Designing an antibody against a HicA family toxin

This site on a type II toxin-antitoxin system HicA family toxin mixes greasy helical side chains with charges of both signs. A binder must cover the former without stranding the latter away from water.

Target: MKVKKVKSVKDLLEANGWKYSRTKGDHAIYRKEGAPRSIPIPGKDNDEVAIGTLMSILRQAGLKESDFDKI

Starting antibody Fv: VH: EVQLVESGAEVKKPGSSVKVSCKASGGSIRSSLITWVRQAPGQGLEWVGGFLLSMGVRNYAQKFQGRVTITADESTSTAYMELTSLTSEDTAVYYCARWNSEDMRGLDPWGQGTLVTVSS VL: DIQLTQSPSSLSASVGDRVTITCQASQDIYYNLNWYQQKPGKAPNLLIYDADSLKTGVPSRFRGSGSGTDFTFTISSLQPEDIATYYCQQFYSDVFTFGQGTRLEIK

The two are predicted to dock like this:
Amino acid sequence: MKVKKVKSVKDLLEANGWKYSRTKGDHAIYRKEGAPRSIPIPGKDNDEVAIGTLMSILRQAGLKESDFDKI
Amino acid sequence: EVQLVESGAEVKKPGSSVKVSCKASGGSIRSSLITWVRQAPGQGLEWVGGFLLSMGVRNYAQKFQGRVTITADESTSTAYMELTSLTSEDTAVYYCARWNSEDMRGLDPWGQGTLVTVSS
Amino acid sequence: DIQLTQSPSSLSASVGDRVTITCQASQDIYYNLNWYQQKPGKAPNLLIYDADSLKTGVPSRFRGSGSGTDFTFTISSLQPEDIATYYCQQFYSDVFTFGQGTRLEIK
Repeated sequence: MKVKKVKSVKDLLEANGWKYSRTKGDHAIYRKEGAPRSIPIPGKDNDEVAIGTLMSILRQAGLKESDFDKI
Repeated sequence: EVQLVESGAEVKKPGSSVKVSCKASGGSIRSSLITWVRQAPGQGLEWVGGFLLSMGVRNYAQKFQGRVTITADESTSTAYMELTSLTSEDTAVYYCARWNSEDMRGLDPWGQGTLVTVSS
Repeated sequence: DIQLTQSPSSLSASVGDRVTITCQASQDIYYNLNWYQQKPGKAPNLLIYDADSLKTGVPSRFRGSGSGTDFTFTISSLQPEDIATYYCQQFYSDVFTFGQGTRLEIK
């Protein structure tokens, strides 16, 4: 079983109302109206996302790993 | 509520191996990052490794690479940590802990800890 | 591996004091830091996740703040039951790490 690529995580966020806002260093910053924090996604689209970072992104977005199956 | 119950204390000789179990009750371990953390007497917490069951991914701290194996049996909701080539420096309490991959709020809960004593 | 350095390593304080513990990461870890309390002879217990989010049921005198490389844990008014060792822990990388711990005693 493979971990998720950065592109897949970006696609998931976009499917759930998060939008690219800006780049800060090596991170793409995503925002959603009404959310208290932006979500930084490190790395290039073809990089694999570290598990701790993936779990943090999903929690900040109010999403679960199973939500990848819906896109 | 999920609770983690670990196997009993063990006394081992140098050069042998130990396998500690961690049984989850009140839920499945499928949606879990199962983590092992140890603590030598009077010392701080040391992360040993983790196993994210849903993705089949294992990660180990560099100092344990090659000596540790983390496995799980979903049918019995039990995770295992095996540590080989034991020395007295491996004497510690070994905790399992769960990071629920659905709510993702850190290591919660923790097992009660398993004392492993390595002595000649 | 991402190194976490806590300060101080130990401290003594009186009931009612404000207690501050810091955690410094060797690289930017954004908000990917948790705080745990461990009382003698017990398993650690999660207090704060994502740098500043209080776990349900944890008293409001506990607070976390910070992001990036510099994080702070504060007890606004120390209570006798807060005698413990406190640990920060990062989850930014696949290899988690803990700070070395801060032992808190009551004078």

All structures and binding effects here are computed, not measured, and may be mistaken. H: and L: mark the binder's heavy and light chains, each numbered sequentially; unprefixed residues are the target's. Each trial modifies the working design, the best so far.

Are H:Glu102 to Asp, H:Asp103 to Ser and L:Tyr49 to Ala likely to strengthen binding? The acids graze Lys64 and Arg59 respectively, and the tyrosine rests against Arg59.

Result: No, they probably weaken it greatly. No reliable pose emerges, perhaps because Arg59 loses both an aromatic cover and a nearby negative charge.

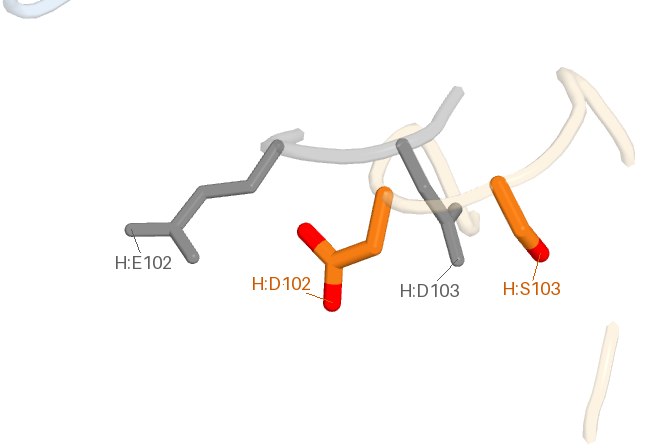
H:Glu102 to Asp and H:Asp103 to Ser, overlaid on the earlier pose, with old side chains gray, new ones orange and no target residue (otherwise blue) near enough to draw. Here and below, any dashes link polar atoms that lie close in one sampled model; the description keeps to bonds found in a majority of the models.

Consider H:Asn59 to Tyr, L:Tyr30 to Lys and L:Ser93 to His. The asparagine brushes Ile51, the tyrosine contacts Pro40 and hydrogen-bonds to His27, and the serine skims Ala50 and Gly52. Do they raise, lower or preserve binding?

Result: They lower predicted binding sharply, leaving the pose uncertain. Lysine may cover His27 and Pro40 poorly.

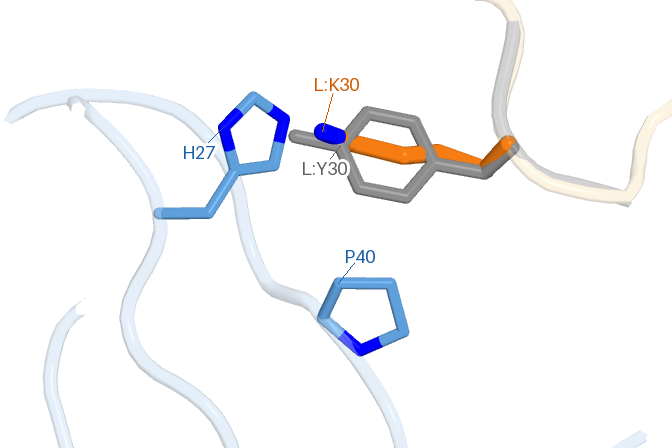
L:Tyr30 to Lys beside His27 and Pro40, overlaid on the earlier pose.

H:Met104 lies against Met55, Leu58 and Arg59, while L:Asp94 touches Ala50 and hydrogen-bonds to the Ile51 backbone. If we introduce H:Met104 to Gly and L:Asp94 to Asn, does binding go down?

Result: No, predicted binding goes up, and both substitutions are kept. L:Asn94 retains the old contacts, and the H:Gly104 backbone hydrogen-bonds to Arg59. Shedding bulk may let the loop approach the helix.

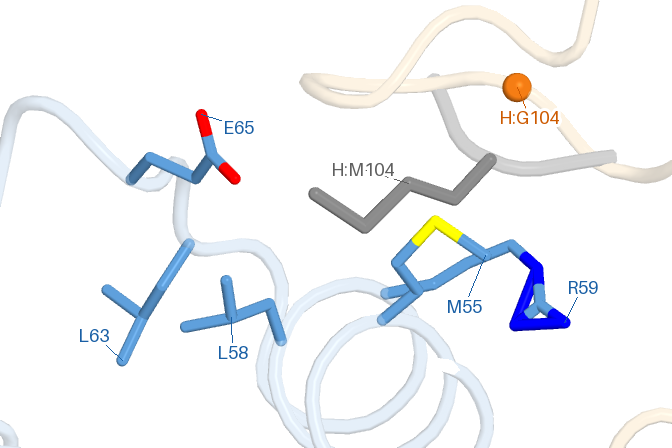
H:Met104 to Gly near Met55, Leu58 and Arg59.

True or false: H:Val57 to Ile with L:Ser53 to Asn would outperform the working design. The valine contacts Ile51; the serine has no steady partner.

Result: False, they tie in the prediction, and neither substitution is kept. Isoleucine also reaches Val3, but H:Met55 loses Lys2, possibly offsetting that gain. The asparagine finds no partner.

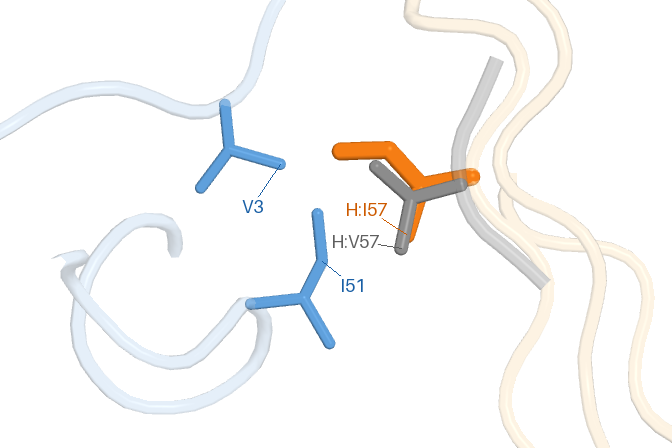
H:Val57 to Ile with Val3 and Ile51.

Do H:Ser101 to Asp and L:Ser93 to Asp improve affinity? The first serine lightly touches Met55 and Glu65, the second Ala50 and Gly52.

Result: No, predicted affinity drops steeply, with no dependable pose. A carboxylate beside Glu65 may be repelled.

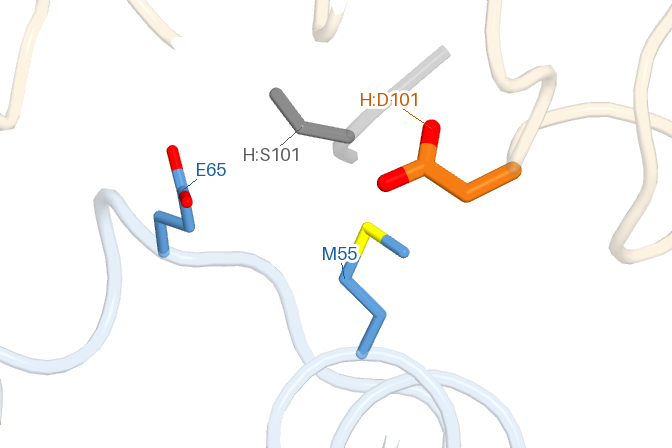
H:Ser101 to Asp near Met55 and Glu65, overlaid on the earlier pose.

H:Arg105 lies against Arg59, and L:Ser53 remains unpartnered. With H:Arg105 to Glu and L:Ser53 to Asn, does the antibody bind more tightly?

Result: Yes, it is predicted to, and both are carried forward. H:Glu105 still contacts Arg59, and L:Asn53 now hydrogen-bonds to Arg37. Removing like-charge repulsion is a plausible reason, though the two effects are not separated.

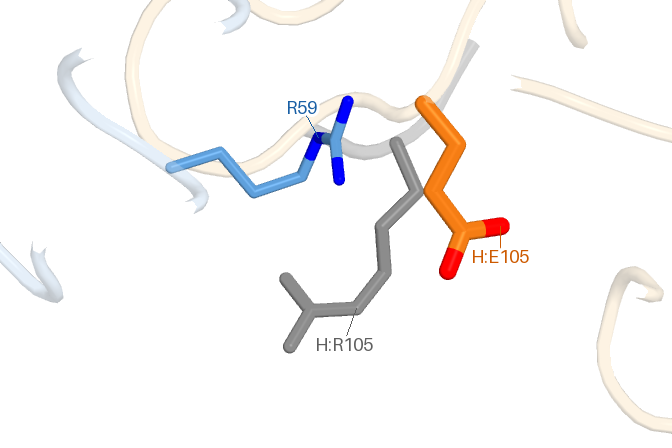
H:Arg105 to Glu beside Arg59.

Are H:Leu52 to Phe, H:Val57 to Tyr and L:Tyr49 to Glu likely to strengthen binding? The leucine contacts Ile51, the valine grazes Val3 and Ile51, and the tyrosine covers Arg59.

Result: No, they probably weaken it greatly. H:Phe52 shifts to Met55, H:Tyr57 meets Ile51, and L:Glu49 forms a salt bridge with Arg59, while H:Gly104 loses its hydrogen bond. The rings may crowd the hydrophobic patch, and an exposed ion pair may poorly replace aromatic packing.

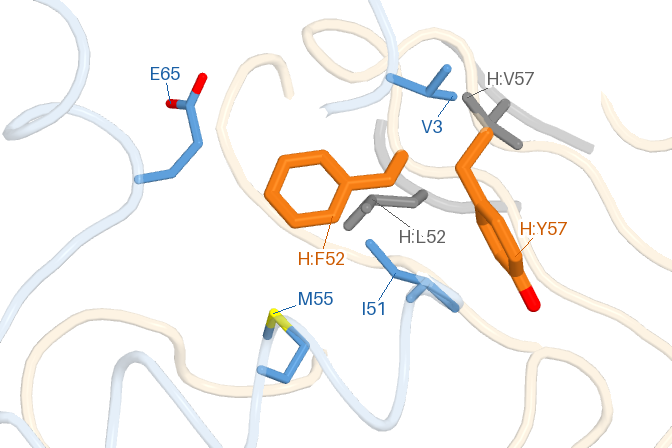
H:Leu52 to Phe and H:Val57 to Tyr around Val3, Ile51 and Met55.

Consider H:Gly104 to Lys, L:Tyr31 to Phe and L:Asn94 to Asp. The glycine bonds to Arg59, the tyrosine touches Pro40, and the asparagine meets Ala50 and the Ile51 backbone. Does binding rise, fall or hold?

Result: It falls heavily in the prediction. L:Asp94 keeps those contacts, L:Phe31 moves to Gln60, and H:Lys104 lies against Arg59 without the backbone bond, likely restoring repulsion.

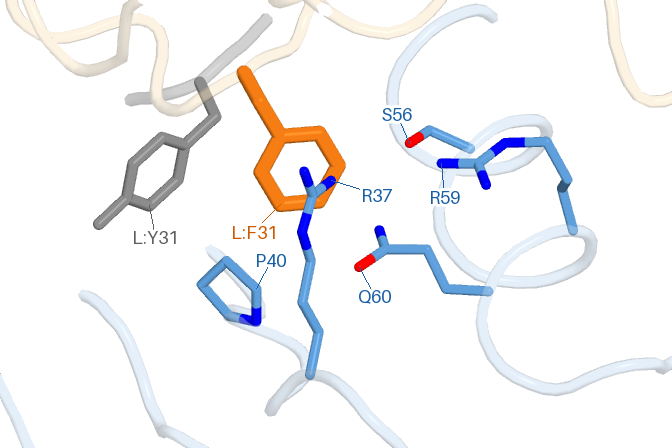
L:Tyr31 to Phe amid Arg37, Pro40 and Gln60.

If we introduce L:Ser93 to Tyr, where serine skims Ala50, and L:Asn94 to Asp, where asparagine contacts Ala50 and bonds to the Ile51 backbone, does binding go down?

Result: No, predicted binding holds steady, and the working design stays. L:Tyr93 gains Pro42 and a backbone bond with Gly52, but L:Asp94 loses the Ile51 bond. Gains and losses may cancel.

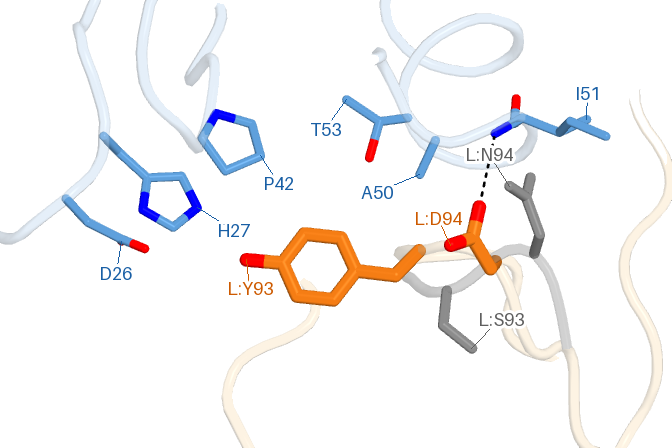
L:Ser93 to Tyr and L:Asn94 to Asp near Pro42, Ala50 and Ile51.

True or false: H:Val57 to Ile, L:Tyr30 to Ile and L:Tyr92 to Arg together would outperform the working design. The valine brushes Val3 and Ile51; the tyrosines touch His27 and Pro42 respectively.

Result: True, by prediction, and all are adopted. H:Ile57 fits against Val3 and Ile51, L:Ile30 spans His27 and Pro42, and L:Arg92 retains Pro42. Closer nonpolar packing may help, although H:Ile57 brought no gain in its earlier pairing.

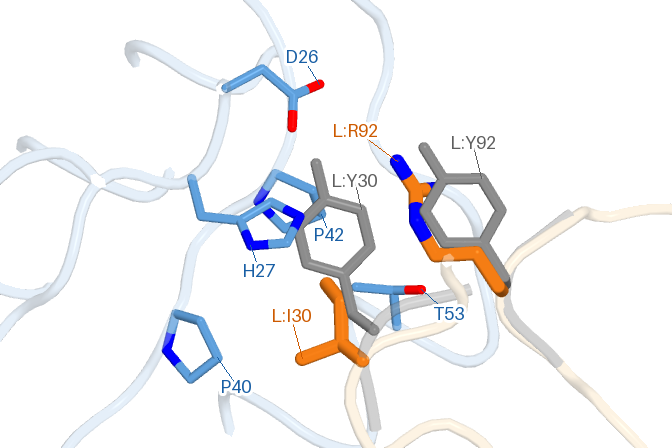
L:Tyr30 to Ile and L:Tyr92 to Arg near His27, Pro42 and Thr53.

Do L:Tyr31 to Asn and L:Tyr49 to Trp improve affinity? These tyrosines rest on Pro40 and Arg59 respectively.

Result: No, predicted affinity drops sharply, and the pose is unresolved. Asparagine may be too small and polar to cover the proline.

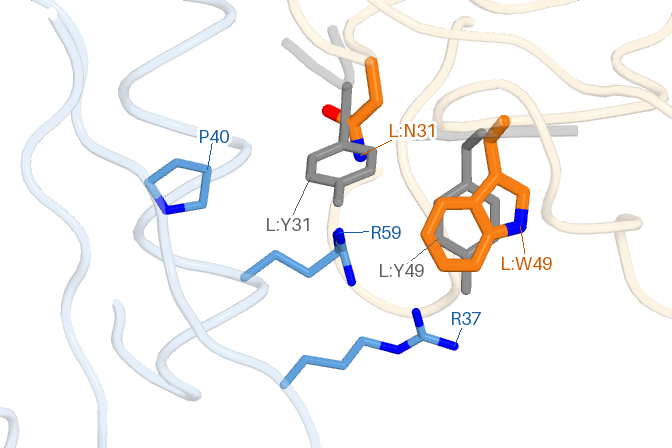
L:Tyr31 to Asn and L:Tyr49 to Trp with Arg37, Pro40 and Arg59, overlaid on the earlier pose.

L:Asn32 hydrogen-bonds to Thr53, L:Asp50 engages Ser56 and Arg59, and L:Phe91 covers Gly52, Thr53 and Ser56. With L:Asn32 to Gly, L:Asp50 to Ile and L:Phe91 to Gly, is binding tighter?

Result: No, predicted binding is far weaker, without a trustworthy pose. Stripping polar partners and a ring probably leaves this helix face unsupported.

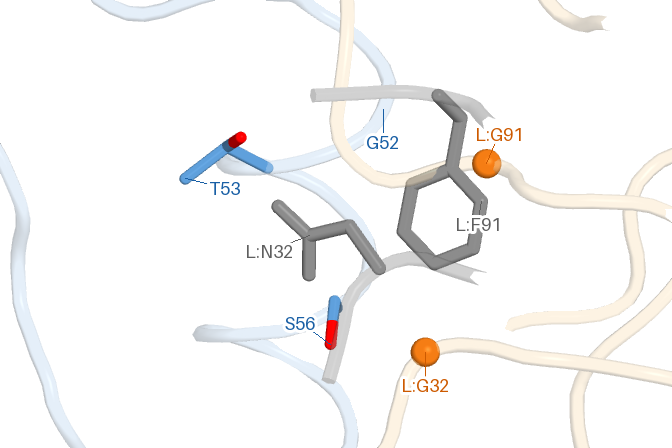
L:Phe91 to Gly and L:Asn32 to Gly beside Gly52, Thr53 and Ser56, overlaid on the earlier pose.

Are H:Ser31 to Asn, L:Tyr49 to Trp and L:Phe91 to His likely to strengthen binding? The serine has no steady contact, the tyrosine covers Arg59, and the phenylalanine spans Gly52, Thr53 and Ser56.

Result: Yes, likely, and all are kept. H:Asn31 hydrogen-bonds to Glu65, L:Trp49 covers Arg59 and Gln60, and L:His91 bonds to the Gly52 and Thr53 backbones. These gains apparently outweigh the lost bonds from H:Gly104 and L:Asp50 to Arg59. Tryptophan's acceptance here points to L:Asn31 as its earlier partner in need of explanation.

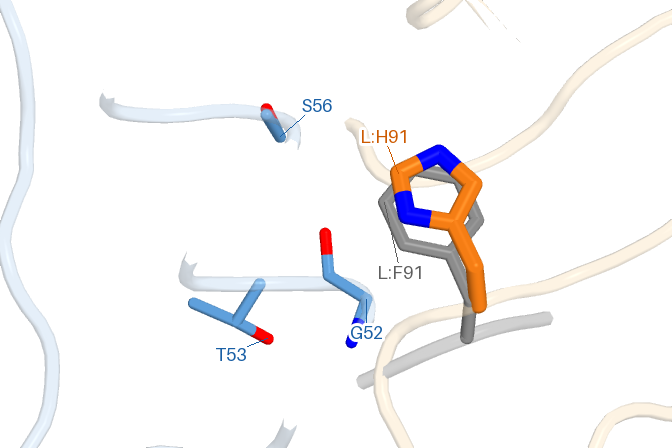
L:Phe91 to His with Gly52, Thr53 and Ser56.

Consider H:Trp99 to Phe and L:Asp50 to Tyr. The tryptophan lies over Gly52 and Met55; the aspartate hydrogen-bonds to Ser56 and Gln60. Do they raise, lower or preserve binding?

Result: They lower predicted binding greatly, and no convincing pose remains. Phenylalanine may underfill the space, while tyrosine may disrupt the compact polar network.

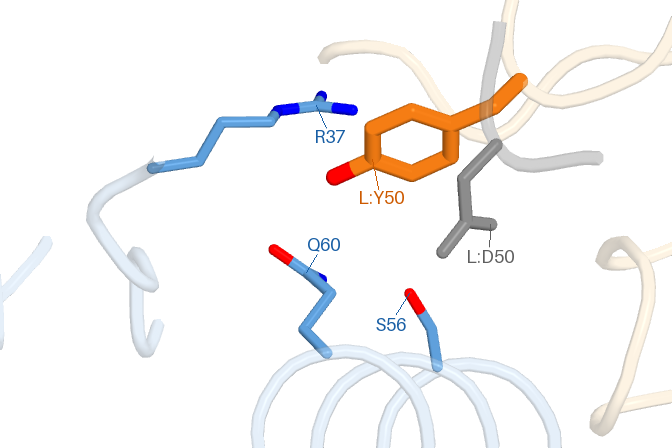
L:Asp50 to Tyr near Arg37, Ser56 and Gln60.

H:Ser101 contacts Met55 and hydrogen-bonds to Glu65, while L:Asp28 grazes His27. If we introduce H:Ser101 to Lys and L:Asp28 to Glu, does binding go down?

Result: Yes, predicted binding drops steeply. L:Glu28 reaches His27 and H:Lys101 forms a salt bridge with Glu65, but H:Asn31 and H:Ser54 lose their bonds to that glutamate. The long lysine seems to displace better partners.

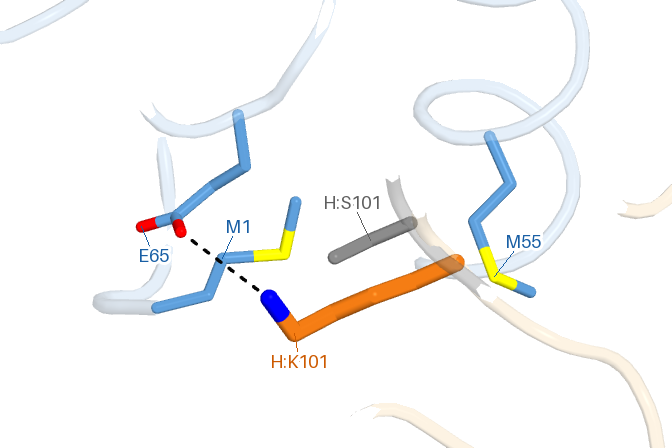
H:Ser101 to Lys with Met1, Met55 and Glu65.

True or false: L:Trp49 to Tyr, L:Asn53 to Thr and L:His91 to Asn would outperform the working design. The tryptophan covers Arg59 and Gln60, the asparagine brushes Arg37 and Gln60, and the histidine bonds to the Gly52 and Thr53 backbones.

Result: False, the variant is predicted to underperform badly. L:Tyr49 keeps only Arg59, L:Thr53 has no steady partner, and L:Asn91 merely skims the helix. Bonds to Arg59 return elsewhere, but apparently cannot compensate.

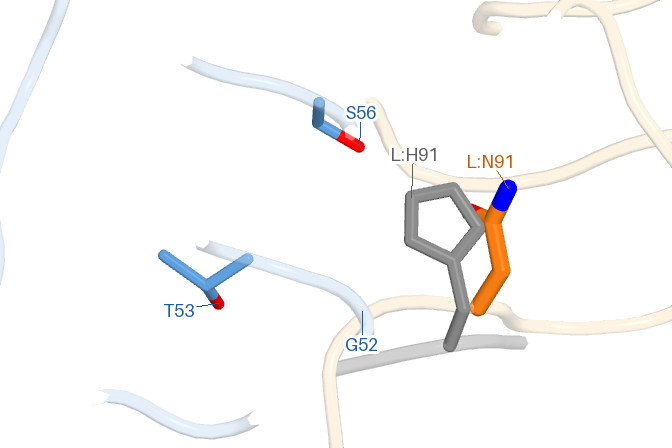
L:His91 to Asn beside Gly52, Thr53 and Ser56.

Do H:Glu102 to Asn and L:Asp52 to Tyr improve affinity? The glutamate touches Lys64 and hydrogen-bonds to Ser66 and the Glu65 backbone; the aspartate forms a salt bridge with Arg37.

Result: No, predicted affinity drops greatly. Neither replacement holds a steady contact, and H:Ser101 loosens from Glu65, suggesting that one or both acids anchor the interface.

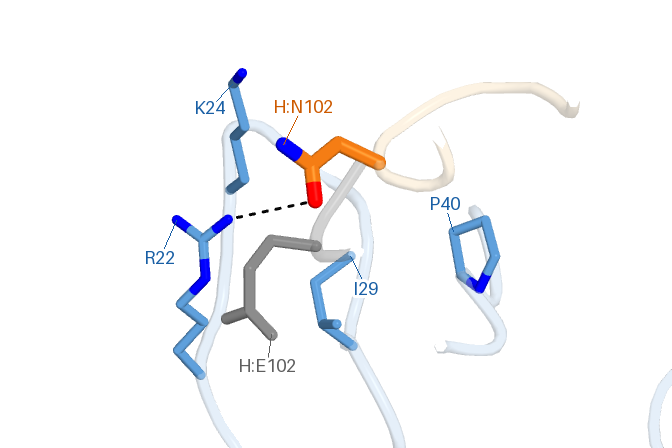
H:Glu102 to Asn with Arg22, Lys24, Ile29 and Pro40, the old binder overlaid on the new pose.

The best design is the one formed by adding H:Asn31, L:Trp49 and L:His91. It also carries H:Ile57, H:Gly104, H:Glu105, L:Ile30, L:Asn53, L:Arg92 and L:Asn94. Its modelled interface is confident, and its predicted binding far exceeds the starting design's.

Final design: VH: EVQLVESGAEVKKPGSSVKVSCKASGGSIRNSLITWVRQAPGQGLEWVGGFLLSMGIRNYAQKFQGRVTITADESTSTAYMELTSLTSEDTAVYYCARWNSEDGEGLDPWGQGTLVTVSS VL: DIQLTQSPSSLSASVGDRVTITCQASQDIIYNLNWYQQKPGKAPNLLIWDADNLKTGVPSRFRGSGSGTDFTFTISSLQPEDIATYYCQQHRSNVFTFGQGTRLEIK

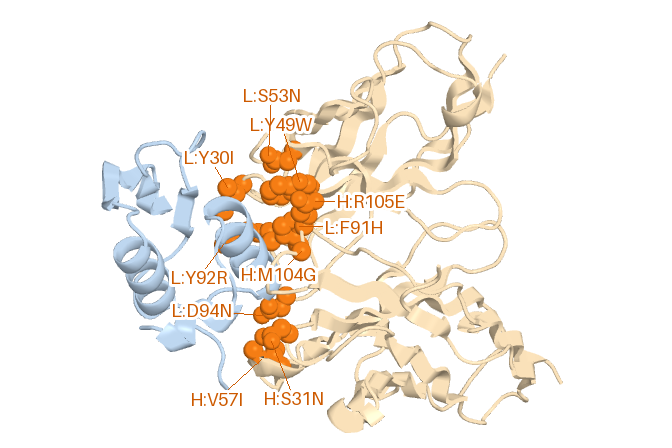
The final complex, with the target pale blue, the binder pale orange and side chains differing from the start as orange spheres.

Although substitutions came in groups, leaving individual credit uncertain, the predictions favor aliphatic H:Leu52, H:Met55 and H:Ile57 on the patch around Val3, Ile51 and Leu54, with broad H:Trp99 over Gly52 and Met55. L:Ile30 and L:Tyr31 cover the strand prolines. The helix's polar groups suit hydrogen-bonding L:Asn32, L:Asp50, L:His91 and L:Arg92.

Arg59 is best served by an aromatic at L:49, acidic H:Glu105 and tiny H:Gly104, and Arg37 by L:Asp52. Glu65 favors the small neutral donors H:Asn31, H:Ser54 and H:Ser101, with H:Glu102 gripping the adjoining backbone. The predictions argue against positive charge beside Arg59, either charge at H:101, paired aromatics at H:52 and H:57, and trading established packing or hydrogen bonds for a new salt bridge.